# Tuning a minibinder against a SnoaL-like domain

The starting design is a 63-residue minibinder that lays its second and third helices across the strands of its target, a SnoaL-like domain-containing protein from Exiguobacterium. Every complex described here is a computed model, and every binding outcome is a prediction drawn from it.

Target sequence: MEPSAKHLQLQTLLSERHAYLMEGNREAMHQLLSSDFSFIDGQGRQFDAETYLDHYVDPDQIQWSNQISESMVVEVFETTALVQEIVEDHFSYGRSMYIGRFRSVSLYHWANEGWKWHFHQLTPLDPS

Starting binder sequence: MTEQEREIEELARELARVFPDDPEKAKLYLEQLRIAQKLLSDLSPEERREVLREILEAVIKAN

Here is the predicted structure of the unmutated complex.
């Protein structure tokens, strides 16, 4: 079975999200976000699109070394996609370096022939 | 009672069962699920419940 066009477009978005995160490309990342985007980090803090970009993408604030994804499960519905994965984040914030592992849930909204990143929730995993 | 309210009540009961000794954590995750629910308004009730259940299960697996 060939993947649907919606599945292929979602894979493209996930690829772009990763690339823009590593590059610190605030403007390009902004284009991927829905207008009512909501991001909940591993500490339970909620961000909207602008505050997410300021805190997690803007290279004046944060420098990403890597984000490693594993165990990805993708489900596509009529107007929504759900992606689950285990992520390991490596970044510097200020002068501090951070490594964190999370169970990640993200939702994407399909409108106007394209996907937008719509919701994200990180739940911390116990250190190994 | 609306479908959305029924969905939230069901999730609240599940979170209380999962975190019986930590009601603040159950409340935290319930609020996160409310955020997700609002963003899923275009889905059928059946699909929305499925997605919310999977988010809940991801929380459970992490804890």
């Amino acid at each position: 079975m060939e993947p649907s066009a919606k599945h292929l477009q979602l894979q493209t978005l996930l690829s772009e999200r990763h690339a823009y995160l590593m590059e610190g490309n605030r403007e390009a990342m902004h284009q991927l976000l829905s207008s009512d985007f909501s991001f909940i980090d591993g500490q339970g803090r909620q961000f909207d699109a602008e505050t997410y970009l300021d805190h997690y993408v803007d290279p004046d604030q944060i420098q990403w070394s890597n984000q490693i994804s594993e165990s990805m499960v993708v489900e596509v519905f009529e107007t929504t996609a759900l992606v689950q994965e285990i992520v390991e984040d490596h970044f510097s914030y200020g002068r501090s370096m951070y490594i964190g592992r999370f169970r990640s849930v993200s939702l994407y909204h399909w409108a106007n022939e394209g996907w937008k990143w719509h919701f994200h929730q990180l739940t911390p995993l116990d250190p190994s | 009672m609306t479908e959305q309210e029924r969905e939230i009540e069901e999730l609240a009961r599940e979170l209380a069962r999962v975190f019986p000794d930590d009601p603040e954590k159950a409340k935290l995750y319930l609020e996160q699920l409310r955020i997700a629910q609002k963003l899923l308004s275009d889905l059928s009730p059946e699909e929305r419940r499925e997605v919310l259940r999977e988010i809940l299960e991801a929380v459970i697996k992490a804890n």

On binder helix 2, Gln32 hydrogen-bonds to target Gln121, while Ile35, Ala36 and Leu39 gather around target Phe119 and Leu40 meets target Leu107. Binder helix 3 runs from target Phe77 past Val105 to Thr123. Like charges meet in two places: binder Glu50 and Glu54 lie near target Glu75, and binder Lys61 lies near target Arg103.

## Step 1: E47Q and E54R

On binder helix 3, Glu47 rests against target Phe77, while Glu54 touches target Leu82 and hydrogen-bonds to Gln84. What happens when they become glutamine and arginine?

Predicted affinity increases greatly, and this variant becomes the running best. Arg54 keeps the Leu82 contact and forms a salt bridge with target Glu75, while Gln47 only grazes Phe77. Binder Gln32 also moves its hydrogen bond to target Ser38. Turning repulsion into attraction plausibly helps, though the swaps are not tested separately.

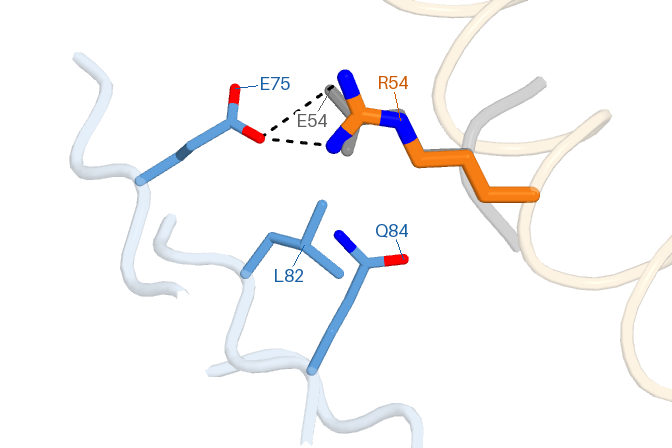
E54R is shown with the old side chain in gray, the new one in orange, and target Glu75, Leu82 and Gln84 in blue. The close-ups each come from a single predicted structure, whose polar contacts are dashed; the text goes by what most predictions agree on, which may be fewer bonds.

## Step 2: R54E and I55E

Binder Arg54 pairs with target Glu75, and its neighbor Ile55 touches target Phe119 and makes a backbone hydrogen bond with Gln121. How does glutamate fare at both positions?

Predicted binding is far weaker, and the binder cannot be placed reliably. The pair probably restores the repulsion with Glu75 while pushing a charge against a nonpolar surface.

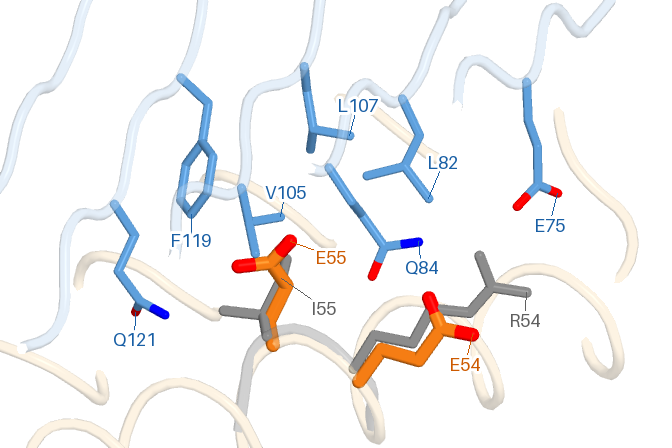
R54E and I55E are overlaid on the earlier pose near target Glu75, Val105, Phe119 and Gln121.

## Step 3: L40W

Leu40, on binder helix 2, sits against target Leu107. What does tryptophan do here?

The swap is computed to be highly unfavorable, leaving no dependable pose. Both side chains are hydrophobic, so the likely problem is fitting a rigid double ring into leucine's space.

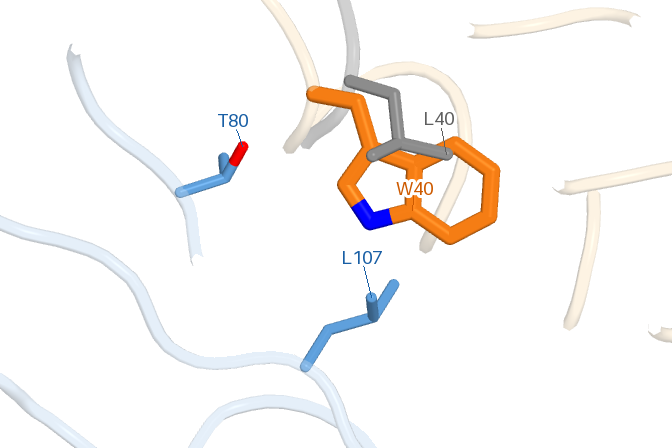
L40W is overlaid on the earlier pose beside target Thr80 and Leu107.

## Step 4: Q32W and A62Y

Binder Gln32 hydrogen-bonds to target Ser38 and touches Ile40 and Phe119. Near the binder's end, Ala62 meets target Thr123 and Pro124. What follows when both become aromatic?

This variant is a much poorer predicted binder, and its placement is uncertain. A lost hydrogen bond or crowding at either site could be responsible.

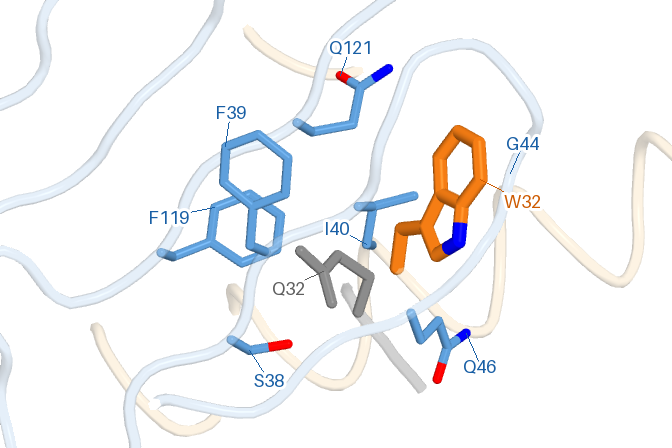
Q32W is shown with target Ser38, Ile40, Phe119 and Gln121.

## Step 5: I55K

Binder Ile55 lies against the ring of target Phe119. How does lysine compare?

Predicted affinity decreases sharply, with no trustworthy pose. Together with step 2, this suggests that position 55 needs a nonpolar side chain, since burying either charge costs its favorable contact with water.

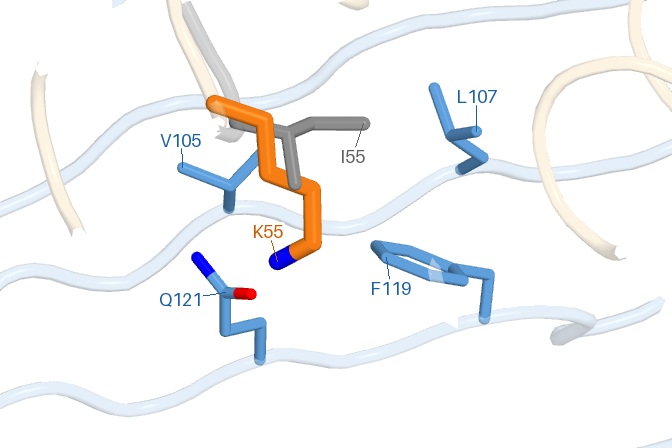
I55K is overlaid on the earlier pose among target Val105, Leu107, Phe119 and Gln121.

## Step 6: Y29W and Q47F

Tyr29 on binder helix 2 contacts target Ile40, and binder Gln47 brushes target Phe77. What comes of enlarging both?

The pair is computed to be strongly unfavorable. Trp29 reaches target Thr123 and Pro124, and Phe47 meets target Phe77, Thr80 and Leu107. However, the binder shifts, its Gln32 loses the bond to target Ser38, and its Asp42 approaches the like-charged target Asp36. These costs may outweigh the added packing.

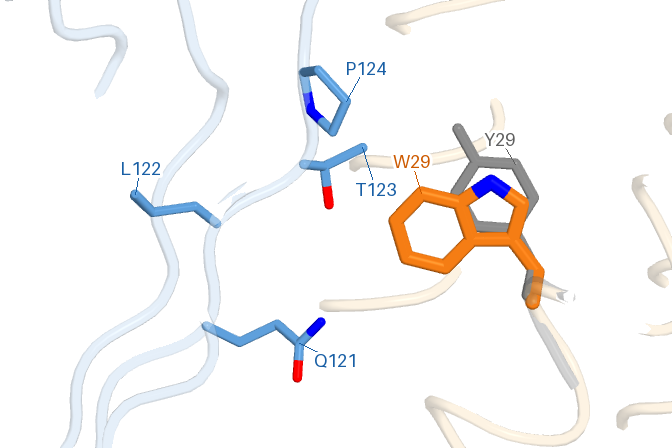
Y29W is shown near target Thr123 and Pro124, with the old binder overlaid on the new pose.

## Step 7: R54L

The running best still comes from step 1, with binder Arg54 bridging to target Glu75 and touching Leu82. What if leucine takes its place?

Predicted binding is stronger, and Leu54 joins Gln47 in the new running best. The salt bridge disappears, and leucine settles against target Gln84 and Val105. Binder Gln32 and Leu39 gain backbone-mediated hydrogen bonds with target Ser38 and Thr80, respectively. Compact packing seems worth more here than a charge pair, which must compete with water.

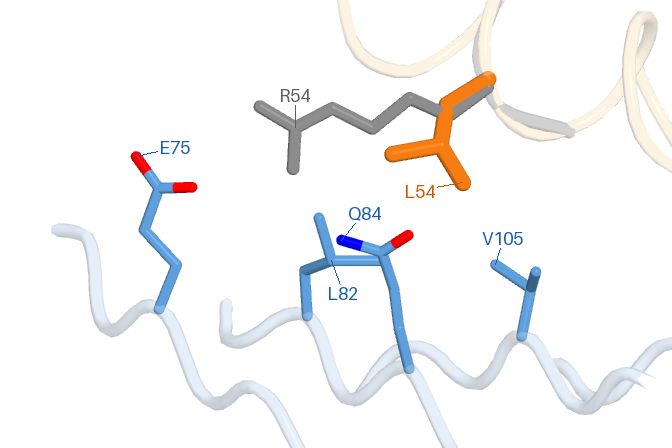
R54L is shown with target Glu75, Leu82, Gln84 and Val105.

## Step 8: L43M and K61R

Leu43, in the binder loop between helices 2 and 3, touches target Phe77, and binder Lys61 sits near target Arg103. How do methionine and arginine perform?

Predicted affinity decreases. Met43 adds contact with target Thr80, and Arg61 hydrogen-bonds to target Gln84 but remains beside the positive Arg103. Hydrogen bonds to target Thr79, Thr80 and the Ser38 backbone are lost, perhaps outweighing those gains.

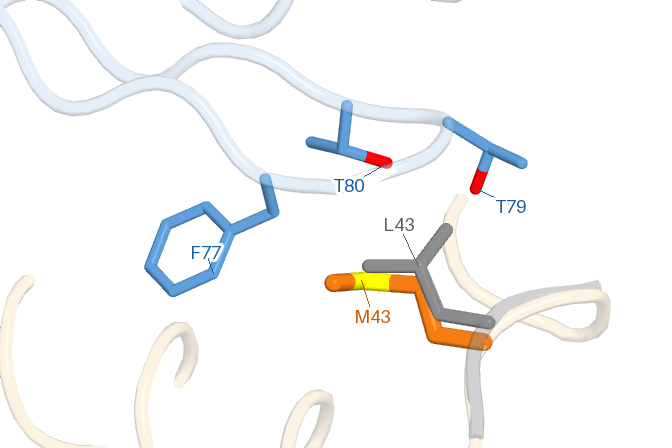
L43M is shown near target Phe77, Thr79 and Thr80, with the old binder overlaid on the new pose.

## Step 9: Q32W

Binder Gln32 now hydrogen-bonds to the target's Ser38 side chain and the backbone of Ser38 and His120. What does tryptophan do on its own?

Predicted binding is much weaker. Trp32 lies against target Ile40, Gly44 and Gln121 in an altered pose, and binder Leu28 and Tyr29 leave Ile40. Glutamine's amide both donates and accepts hydrogen bonds, an anchoring role that tryptophan apparently cannot fill.

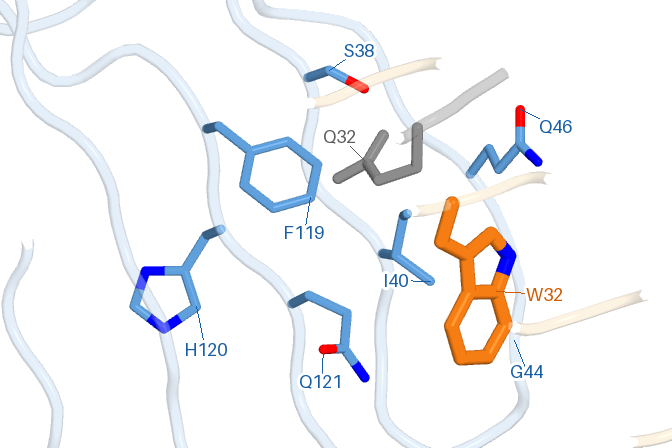
Q32W is shown with target Ser38, Ile40, Gly44, His120 and Gln121.

## Step 10: D42N

Asp42, in the binder loop, hydrogen-bonds to target Thr79. What is the effect of its neutral counterpart?

The result is a far poorer predicted binder. Asn42 keeps that bond and adds one to target His109, but the binder moves and its Leu28 and Tyr29 lose target Ile40. The local contacts do not explain so large a loss.

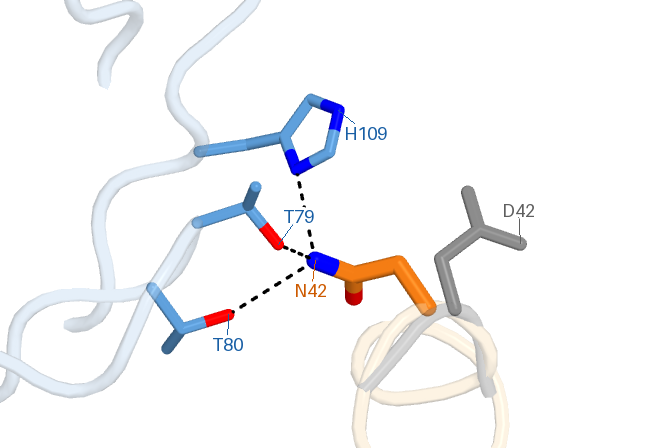
D42N is shown near target Thr79, Thr80 and His109, with the old binder overlaid on the new pose.

## Step 11: V59A and K61R

On binder helix 3, Val59 only skims target Gln121 and Thr123, while Lys61 neighbors target Arg103. How do alanine and arginine compare?

Predicted affinity decreases steeply. The new residues have much the same contacts, although binder Gln32 loses its bond to the target Ser38 backbone. That offers little explanation for the size of the drop, and neither swap can be singled out.

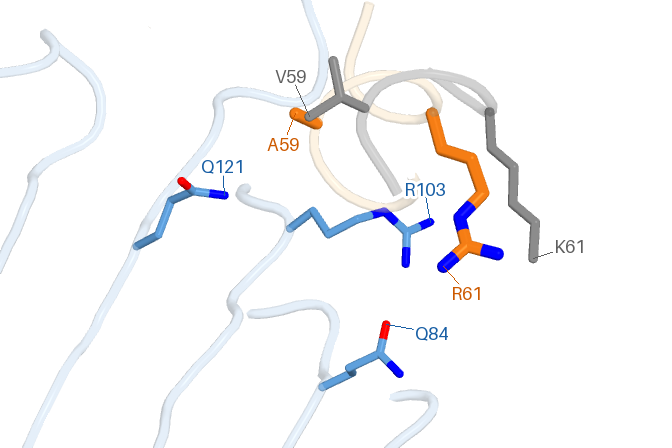
V59A and K61R are shown near target Gln84, Arg103 and Gln121, with the old binder overlaid on the new pose.

## Step 12: L43W

Binder Leu43 leans on target Phe77. What happens with an aromatic side chain facing that ring?

Predicted binding becomes far weaker, and no reliable pose emerges. Aromatic rings can stack, but this loop position may lack room for tryptophan.

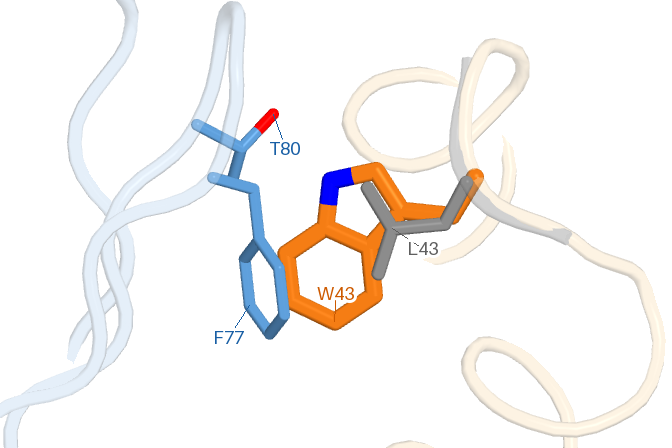
L43W is overlaid on the earlier pose beside target Phe77 and Thr80.

## Step 13: D42H and Q47M

Binder Asp42 bonds to target Thr79, and binder Gln47 hardly reaches target Phe77. What do histidine and methionine bring?

Together they are computed to be very unfavorable. His42 hydrogen-bonds to target Thr80 and touches His109, and Met47 rests on Phe77. The binder again slides, taking its Leu28 and Tyr29 off target Ile40. The resemblance to step 10 suggests that losing aspartate matters, though Met47 may contribute.

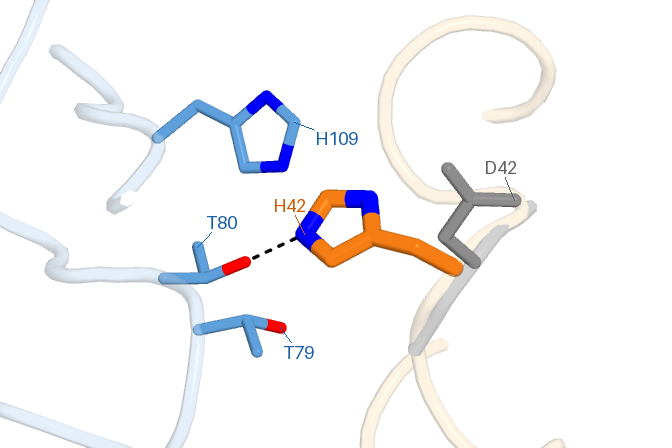
D42H is shown near target Thr79, Thr80 and His109, with the old binder overlaid on the new pose.

## Step 14: L54R and A62S

Binder Leu54 contacts target Gln84 and Val105, and binder Ala62 contacts target Thr123. What if both become polar?

Predicted binding is weaker. Arg54 regains the salt bridge with target Glu75, and Ser62 hydrogen-bonds to target Arg103, Thr123 and the Pro124 backbone. These bonds may not repay the cost of shedding water. Step 7 points to the loss of leucine as a cause, leaving serine's own effect unknown.

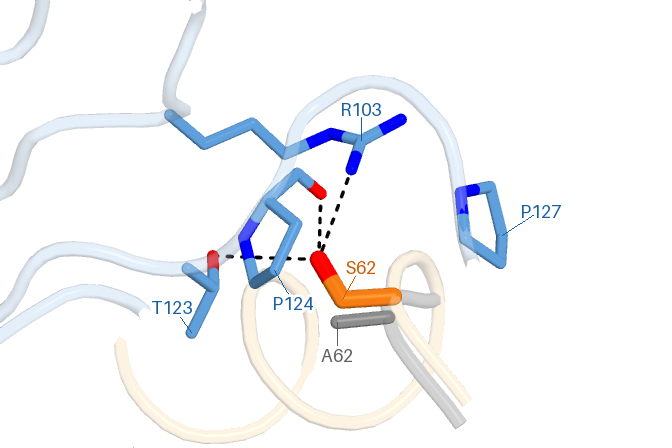
A62S is shown with target Arg103, Thr123, Pro124 and Pro127.

## Step 15: L28Y

Leu28, on binder helix 2, nestles against target Ile40 and Gln46. How does tyrosine fare?

There is a large decrease in predicted affinity. Tyr28 hydrogen-bonds to the backbone of target Gly44, the binder repositions, and its Gln32 trades target Ser38 for Gln121. The longer side chain may pull helix 2 out of register.

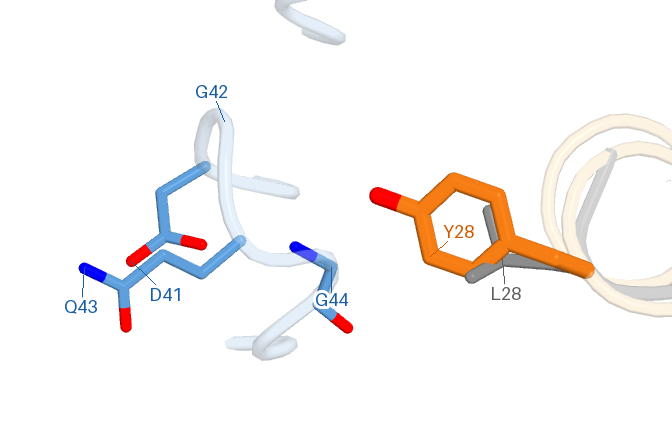
L28Y is shown near target Gln43 and Gly44, with the old binder overlaid on the new pose.

## Step 16: L54Y and V59T

Binder Leu54 sits on target Gln84 and Val105, while binder Val59 lightly touches target Gln121 and Thr123. What follows when both carry hydroxyl groups?

The variant is a poorer predicted binder. Tyr54 keeps leucine's partners and adds target Arg103, and Thr59 hydrogen-bonds to Gln121. Meanwhile, binder Ile55 loses its backbone bond with Gln121 and binder Leu39 loses packing against target Thr80, so the new contacts may displace more useful ones.

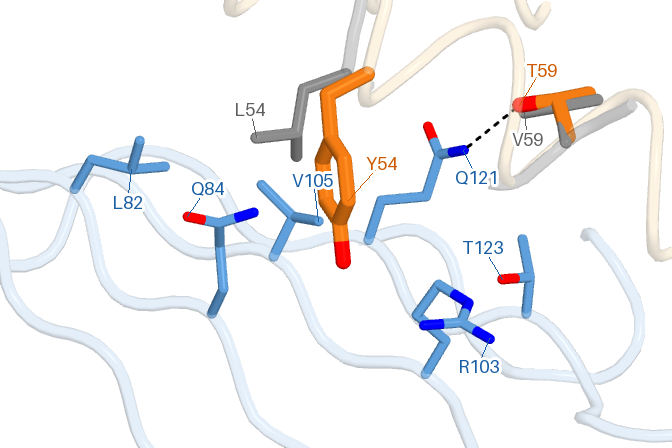
L54Y and V59T are shown with target Gln84, Arg103, Val105 and Gln121.

## Step 17: A36W

Ala36, on binder helix 2, faces target Phe119. What does tryptophan do in its place?

This swap is computed to be strongly unfavorable, and the binder finds no convincing placement. Alanine probably allows a close approach to the target's strands that tryptophan blocks.

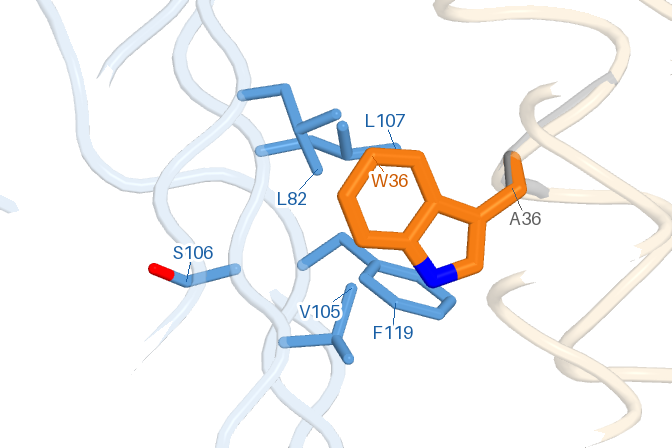
A36W is overlaid on the earlier pose near target Val105, Leu107 and Phe119.

## What this target wants from a binder

The best design overall comes from step 7. It carries E47Q and E54L relative to the start, and its predicted binding is far stronger.

Final binder sequence: MTEQEREIEELARELARVFPDDPEKAKLYLEQLRIAQKLLSDLSPEQRREVLRLILEAVIKAN

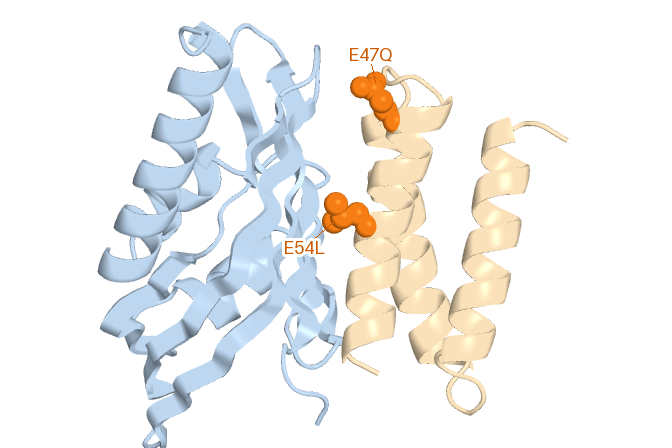
The final complex shows the target in pale blue and the binder in pale orange, with the E47Q and E54L side chains as orange spheres.

The predictions favor a closely fitted nonpolar core. Binder Ala36 and Ile55 cover target Phe119, Leu39 and Leu40 cover target Leu107, and Leu43 meets target Phe77. At binder position 54, leucine is preferred even to a salt-bridging arginine, and glutamate looks unsuitable near target Glu75. Gln47 is retained, but its separate contribution is unknown.

Around that core, the models favor binder Gln32 for its hydrogen bonds to target Ser38 and His120, Asp42 beside target Thr79, and Leu28 and Tyr29 against target Ile40. They argue against charge at binder position 55, tyrosine at 28, and tryptophan at 32, 36, 40 or 43. Both variants with Arg61 also have weaker predicted binding, though each carries another swap. Above all, the predictions favor preserving the fit of the whole binder, since added local contacts repeatedly come with losses elsewhere.